The target was 7,8-dihydroneopterin aldolase from Saprospirales: MKTRVSIQGLKFFAYHGFYDEERKKGNDFTCDVEVELKSFDSLDDNIYDTVNYEDIYTIVQDEMQQTKKLIETVAYCIMTRIRELENVTAATVKIKKHNPPINGKVEQAVVEMKF

The starting antibody Fv, numbered sequentially along each chain, was: VH: QVQLPESGPRLVKPSETLSLTCSVSGESVTRRNNAWTWIRQHPGKGLEWIGNIDHKGKTDYSPSLKTRLTISIDTSKNQFYLRLNSATAADTAVYYCARLALFNYQGVLYLIAINVWGQGTTVTVSS VL: DIVMTQSPLSLPVTPGEPASISCRSSQSLVSGLLVSKLDWYLQKPGQSPQLLIYLEYIRRSGVPDRFSGSGSGTYFTLKISRVEAEDVGVYYCMQNVQLPLTFGQGTKVEIK

Predicted structure:
Amino acid sequence: MKTRVSIQGLKFFAYHGFYDEERKKGNDFTCDVEVELKSFDSLDDNIYDTVNYEDIYTIVQDEMQQTKKLIETVAYCIMTRIRELENVTAATVKIKKHNPPINGKVEQAVVEMKF
Amino acid sequence: QVQLPESGPRLVKPSETLSLTCSVSGESVTRRNNAWTWIRQHPGKGLEWIGNIDHKGKTDYSPSLKTRLTISIDTSKNQFYLRLNSATAADTAVYYCARLALFNYQGVLYLIAINVWGQGTTVTVSS
Amino acid sequence: DIVMTQSPLSLPVTPGEPASISCRSSQSLVSGLLVSKLDWYLQKPGQSPQLLIYLEYIRRSGVPDRFSGSGSGTYFTLKISRVEAEDVGVYYCMQNVQLPLTFGQGTKVEIK
């Protein structure tokens, strides 16, 4: 049996974007993170065998403050840091950019990375 | 905790083969998203990359050593190996095994960093 | 091969003061995800190297925030905001954008 922990709906105003105007104006982003933990055979000491969701939040917050041209780059940087977390065996990161600068009516652009 | 102790003869005679073993503990060498790496450090000098091997046995070798170099892996023993033929005094160094973290995204392999190092073993090539 | 050039090669420091090490690459280290593939390693006296910073600026888990990395595609800086006695050793930059992996010559940091 595999244990998954997620933190979802992390909201940020940030300046990621390929175009100069995006990096000047900024945009709203929503991030979701799900991690898979090592299997364990202990019954009740889970707090030390699980992941601290505050560490996940801090990682996402830090990387959302590092302006990049590509959303994929932000997701990649988040993934490399989540990979360092103790007990994490797999993860999925979604970054959603709201109202992307696309010709047409689009509510969000989504990048999903997983390992 | 992942650990990478190196082992093998500390003294090698010129023209003989330098052979080292890295014993991986704390995780399987078959885990994806890793490569297993040899690096050396000559006396009083900096670091030199030797080569990599992945869990499927695919190797990458330093061009300067390629003609003498074999890196291999034994998944059943959770070990990988360095063989350097025709040793000379120039091969005297501290040898490290290490783990290179990787990331596969949309069929492209990205190198991340050398995130675990062994303690190093000194090999002297001398008569 | 990408040549990595560090400066200075020897850096005497006073505890409590800032320190800065530079690393220049002969080619851009920017990869397809538009990240700079530049690592910093510290080899303390008598120890193996250890990863400090990867992807130019990301501190490895457990590395104190007095260490910071920055740079461009070919010029990179490691800064220590307040040097401590435990920070002595040889600092190496390394590129992993292409094989062969190549290191800088090292910068020896030592107490004055």

All structures were predicted, and effects on binding were computed from their interfaces rather than measured.

The first mutant combined heavy Ala101Tyr/Tyr105Trp with light Tyr57Arg. Heavy Ala101 had grazed target Arg83, heavy Tyr105 had rested on target Met113, and light Tyr57 had hydrogen-bonded to target Glu63 and Lys68 while lying against Gln66. The parent sequence was predicted to remain the better binder. The new tyrosine leaned on target Arg83 and the tryptophan also reached target Glu72, but the arginine found no stable partner and heavy Phe103 left target Phe115. These losses probably outweighed the gains.

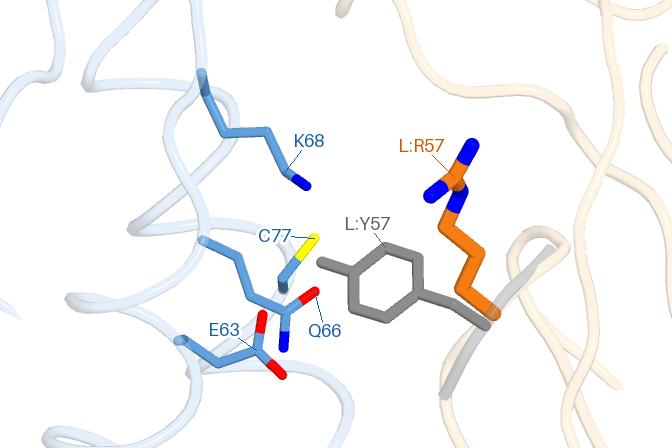
Light Tyr57Arg is shown with the old side chain gray, the new one orange, and target Glu63, Gln66 and Lys68 blue. Throughout, dashed lines are the polar contacts of just the one model drawn; the text goes by what most predictions agree on, which may be fewer bonds.

Heavy Asn34Thr with light Lys37Asn/Tyr57Glu replaced, respectively, a hydrogen-bond partner of target Arg83, a marginal contact with Tyr76, and the partner of Glu63 and Lys68. This mutant showed far poorer predicted binding. No reliable pose emerged, although repulsion between the new glutamate and target Glu63 was a plausible factor.

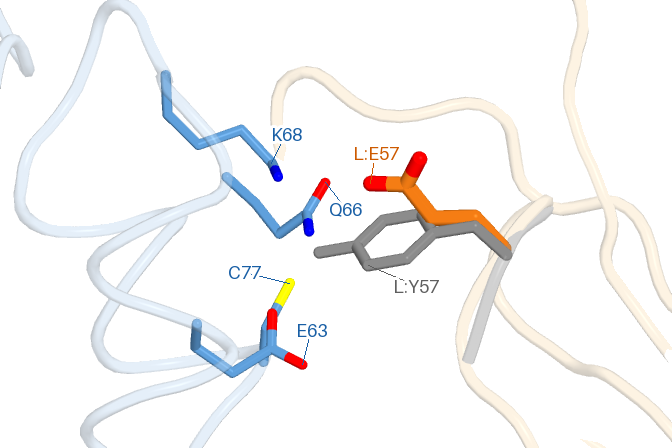
Light Tyr57Glu is overlaid on the parent pose near target Glu63, Gln66 and Lys68.

Heavy Ile112Thr with light Tyr54Gln/Leu55Trp altered residues surrounding target Thr80, the tyrosine having hydrogen-bonded to its backbone and to target Glu84. Modelled binding strength shrank sharply. The complex was too uncertain to interpret, but the fit around Thr80 may have been disrupted.

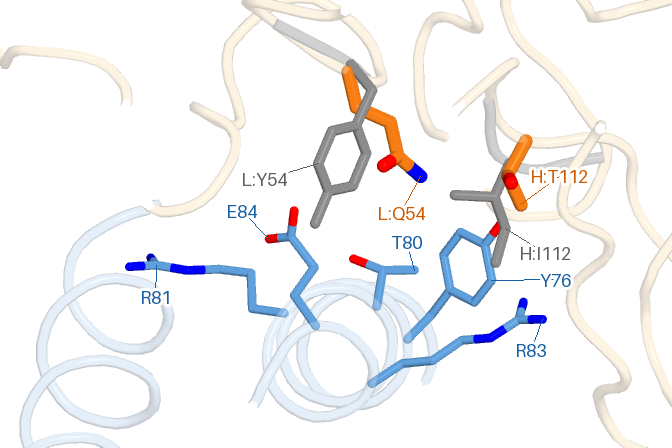
Light Tyr54Gln and heavy Ile112Thr are overlaid on the parent pose near target Tyr76, Thr80 and Glu84.

Heavy Leu102Ala came with light Leu34Met/Tyr57His. Alongside the tyrosine's bonds, the heavy leucine's backbone had bonded to target Arg83 and the light leucine had touched target Leu70. The parent sequence was again expected to bind better. The methionine added target Lys69, but the histidine kept only target Glu63 and the alanine scarcely reached Arg83, suggesting that extra packing did not repay the lost hydrogen bonds.

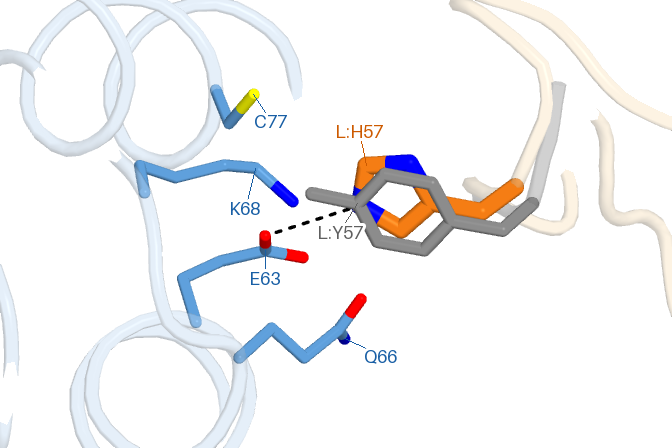
Light Tyr57His is shown with target Glu63, Gln66 and Lys68.

Heavy Tyr105Phe/Tyr110Leu with light Arg60Asn changed the rings lying on target Met113 and Tyr76, and an arginine skirting target Glu84. The mutant showed much weaker computed binding. With no dependable pose, the loss of aromatic packing against Tyr76 remained only a possible cause.

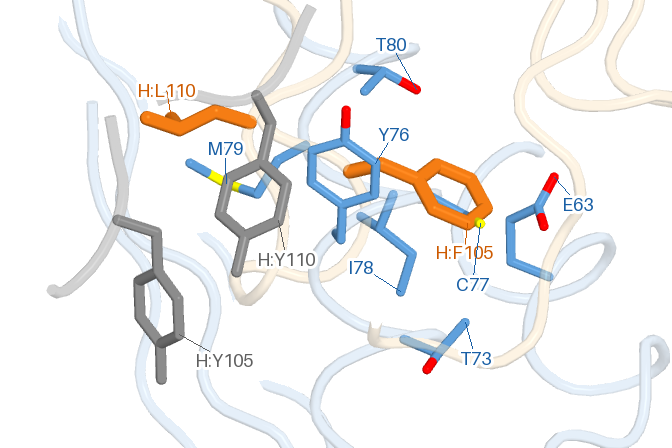
Heavy Tyr105Phe/Tyr110Leu is overlaid on the parent pose near target Thr73, Tyr76 and Met79.

Heavy Leu111Arg was joined by light Leu33Tyr/Ile58Val. The heavy leucine had brushed target Tyr76, the light leucine had packed against it and bonded through its backbone to target Thr73, and the isoleucine had covered target Cys77 and Arg81. Predicted binding strength fell steeply, and no trustworthy contacts were available to explain why.

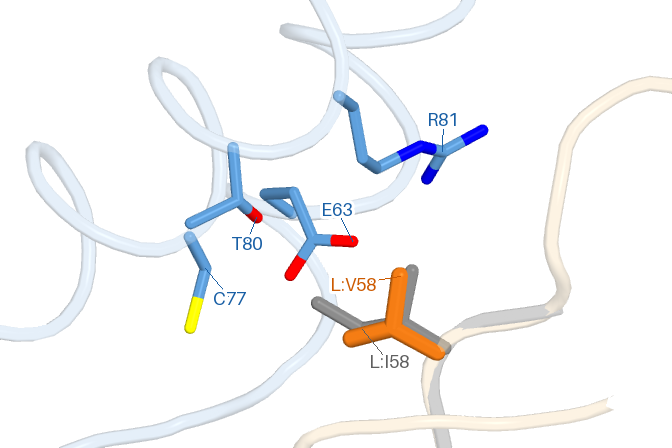
Light Ile58Val is overlaid on the parent pose near target Cys77 and Arg81.

Heavy Ala101Tyr with light Leu33Tyr/Ile58Tyr put tyrosines in place of aliphatic residues beside target Arg83, Tyr76 and Cys77, respectively. The parent sequence was predicted to be by far the better binder. The mutant could not be placed confidently, perhaps because the rings crowded the interface.

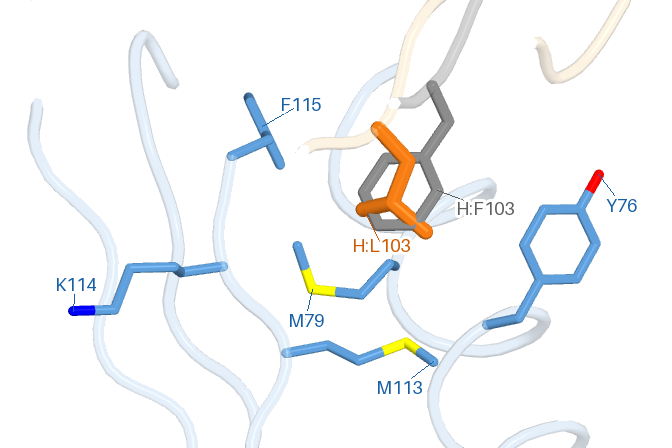
Heavy Phe103Leu is shown with target Tyr76, Met113 and Phe115.



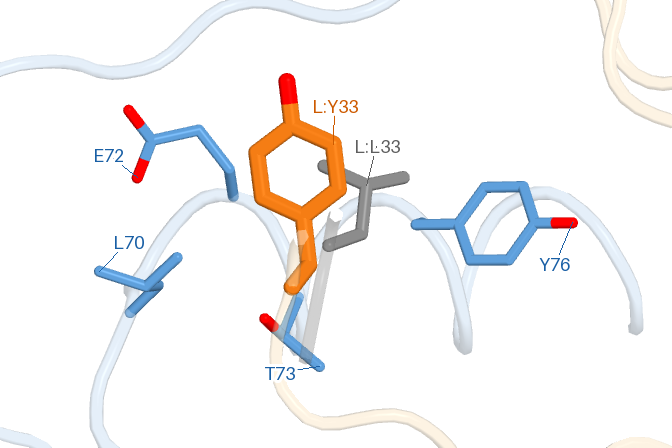
Light Leu33Tyr is overlaid on the parent pose near target Thr73 and Tyr76.

Immediately before that mutant, heavy Phe103Leu with light Tyr54Asp/Leu55Tyr had been tried. The phenylalanine had nestled among target Tyr76, Met113 and Phe115, and both light residues had contacted target Thr80. This mutant showed far poorer predicted binding and no settled pose. Lost aromatic bulk and a new negative charge near target Glu84 were both possible causes.

Heavy Asn33Asp/Phe103Arg with light Ser61Asn replaced the same phenylalanine and residues whose backbones had bonded to target Arg83 and Glu84. Computed binding strength dropped greatly. The pose was uncertain, but burying an arginine in a hydrophobic patch was probably costly.

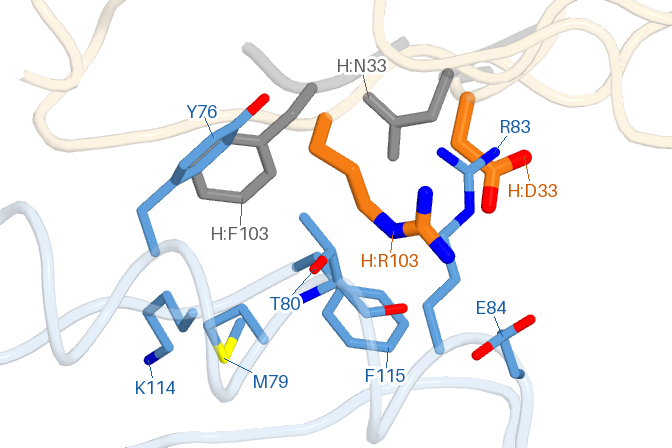
Heavy Asn33Asp/Phe103Arg is overlaid on the parent pose near target Tyr76, Arg83 and Phe115.

Heavy Asn33Gln with light Tyr54Val/Ser61Gln changed hydrogen-bond partners of target Arg83, Thr80 and Glu84. The parent sequence was expected to bind far better. No credible complex was obtained, although valine could not have supplied the tyrosine's hydroxyl or reach.

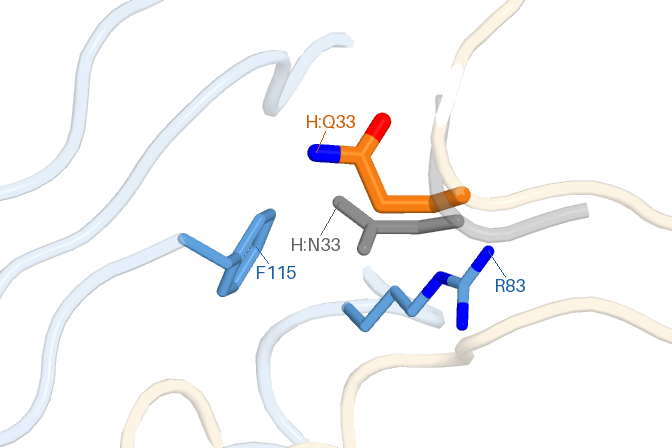
Heavy Asn33Gln is overlaid on the parent pose near target Arg83 and Phe115.

Heavy Tyr105Trp/Gln106Lys with light Tyr57Arg revisited the tyrosines facing target Met113 and Glu63, and replaced a glutamine without lasting target contact. This mutant showed better predicted binding and became the parent sequence. The tryptophan spanned target Glu72 and Met113 and bonded to the Glu112 backbone. The arginine formed a salt bridge with target Glu63 and a hydrogen bond to Gln66, despite the nearby positive charge of Lys68. Light Tyr54 gained a bond to target Thr80 but lost that to Glu84. Since the first mutant had carried the same tryptophan and arginine, their value apparently depended on retaining heavy Ala101 or adding heavy Lys106.

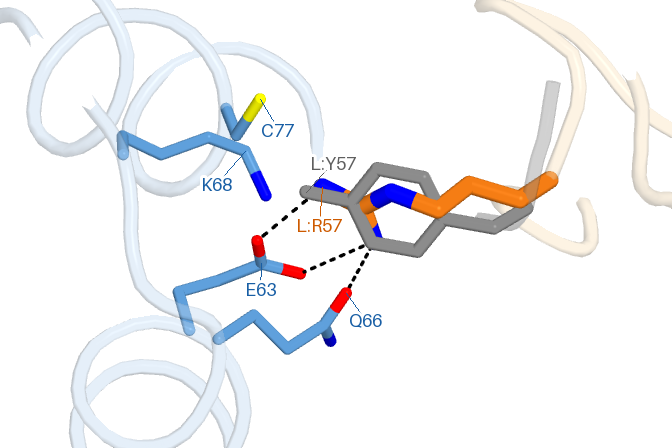
Light Tyr57Arg is shown with target Glu63, Gln66 and Lys68.

In heavy Arg32Gly/Leu102Thr/Leu111Tyr, the arginine had lacked a stable partner, heavy Leu102 had bonded through its backbone to target Arg83, and heavy Leu111 had grazed target Tyr76. Predicted binding strength grew, and all three mutations were carried forward. Their own contacts were unchanged, while light Val35 regained target Tyr76 and light Leu34 left target Lys69. These shifts did not clearly explain the gain.

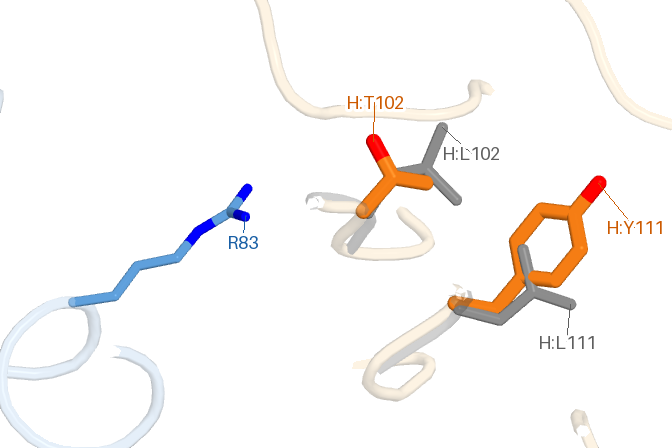
Heavy Leu102Thr/Leu111Tyr is shown with target Arg83.

Heavy Thr102Ser/Phe103Leu trimmed the backbone partner of target Arg83 and the ring contacting target Tyr76, Met79, Met113 and Phe115. The parent sequence was predicted to remain much the better binder. No reliable pose emerged, as with every replacement of heavy Phe103, suggesting that the ring mattered, although it was never changed alone.

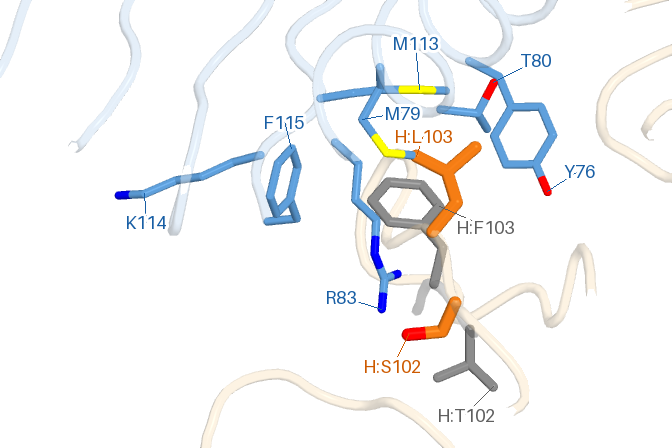
Heavy Thr102Ser/Phe103Leu is overlaid on the parent pose near target Tyr76, Met79, Arg83 and Met113.

Heavy Ile112Leu with light Arg57Lys/Ile58His changed residues that had contacted target Thr80, Glu63 and Gln66, and Cys77 and Arg81, respectively. The mutant showed poorer modelled binding. The leucine moved to target Tyr76, the lysine lacked the salt bridge, and the histidine bonded to target Glu63 but left Cys77. Light Tyr54 also lost its hydrogen bonds to target Thr80, and new packing elsewhere seemingly failed to compensate.

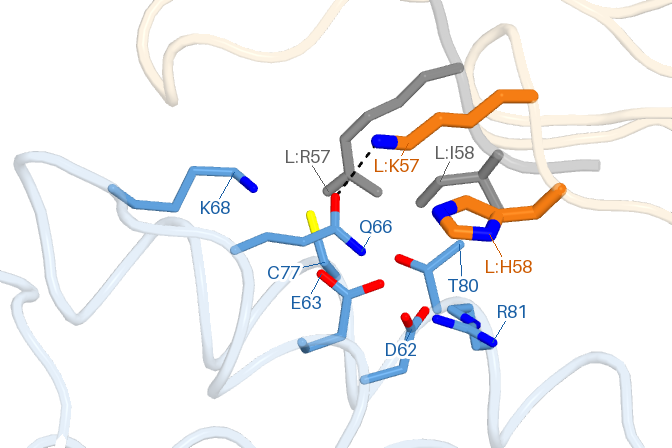
Light Arg57Lys/Ile58His is shown with target Glu63, Gln66, Cys77 and Arg81.

Heavy Ala101Tyr/Ile112Trp with light Leu33His introduced rings where aliphatic residues had met target Arg83, Thr80 and Tyr76, respectively. Expected binding strength shrank markedly. The pose was unresolved, with crowding a possible cause.

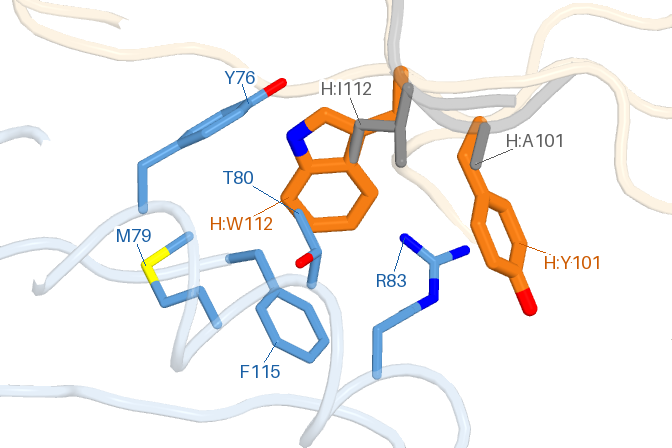
Heavy Ala101Tyr/Ile112Trp is shown with target Tyr76, Thr80 and Arg83.

Heavy Ala113Asn with light Lys37Glu replaced an alanine without persistent target contact and a lysine that by then hydrogen-bonded to target Tyr76. The parent sequence was predicted to be outperformed, and both mutations were kept. The asparagine found no steady partner and the glutamate only skimmed Tyr76. Heavy Ile112 took over packing on that residue from heavy Tyr110, light Tyr54 traded a bond to target Thr80 for renewed engagement of Glu84, and heavy Asn115 lost its bond to Glu84. The benefit was therefore probably indirect.

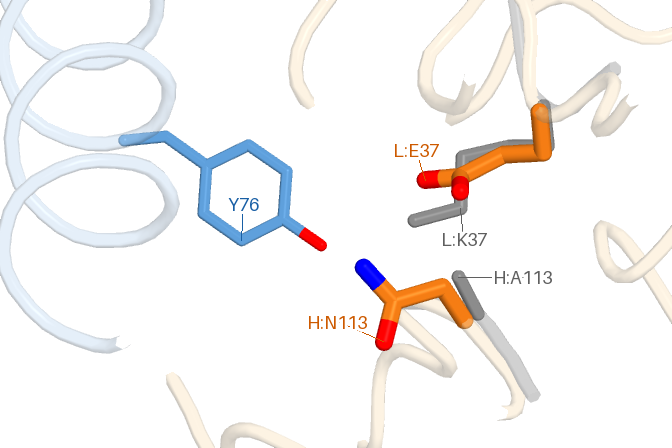
Light Lys37Glu and heavy Ala113Asn are shown with target Tyr76.

The best design thus carried heavy Arg32Gly/Leu102Thr/Tyr105Trp/Gln106Lys/Leu111Tyr/Ala113Asn and light Lys37Glu/Tyr57Arg. It had a confidently modelled interface and was predicted to bind far better than the starting antibody. Its sequence was: VH: QVQLPESGPRLVKPSETLSLTCSVSGESVTRGNNAWTWIRQHPGKGLEWIGNIDHKGKTDYSPSLKTRLTISIDTSKNQFYLRLNSATAADTAVYYCARLATFNWKGVLYYININVWGQGTTVTVSS VL: DIVMTQSPLSLPVTPGEPASISCRSSQSLVSGLLVSELDWYLQKPGQSPQLLIYLERIRRSGVPDRFSGSGSGTYFTLKISRVEAEDVGVYYCMQNVQLPLTFGQGTKVEIK

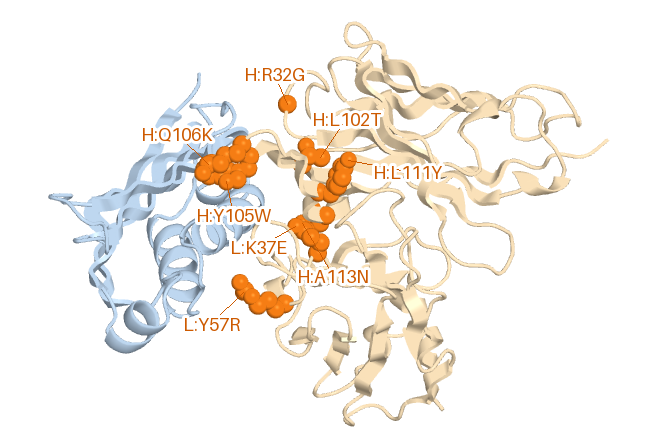
The final complex is shown with the target pale blue, the binder pale orange and the mutated side chains as orange spheres.

Overall, the predictions favored hydrophobic cover for target Tyr76, Met79, Thr80 and Met113, supplied by aromatic heavy Phe103 and Trp105 and by aliphatic heavy Ile112 and light Leu33, Val35 and Leu55, with light Ile58 over target Cys77. Around this core they favored polar partners: heavy Asn34 and the backbones of heavy Asn33 and Thr102 for target Arg83, light Tyr54 for target Thr80 and Glu84, the light Ser61 backbone for Glu84, and, in a suitable background, light Arg57 for target Glu63 and Gln66. They disfavored mutants that replaced heavy Phe103 or light Tyr54, put an acid at light position 57, or introduced rings at heavy positions 101 and 112 or light positions 33, 55 and 58. Because mutations always came in groups, each single-position preference remained an inference.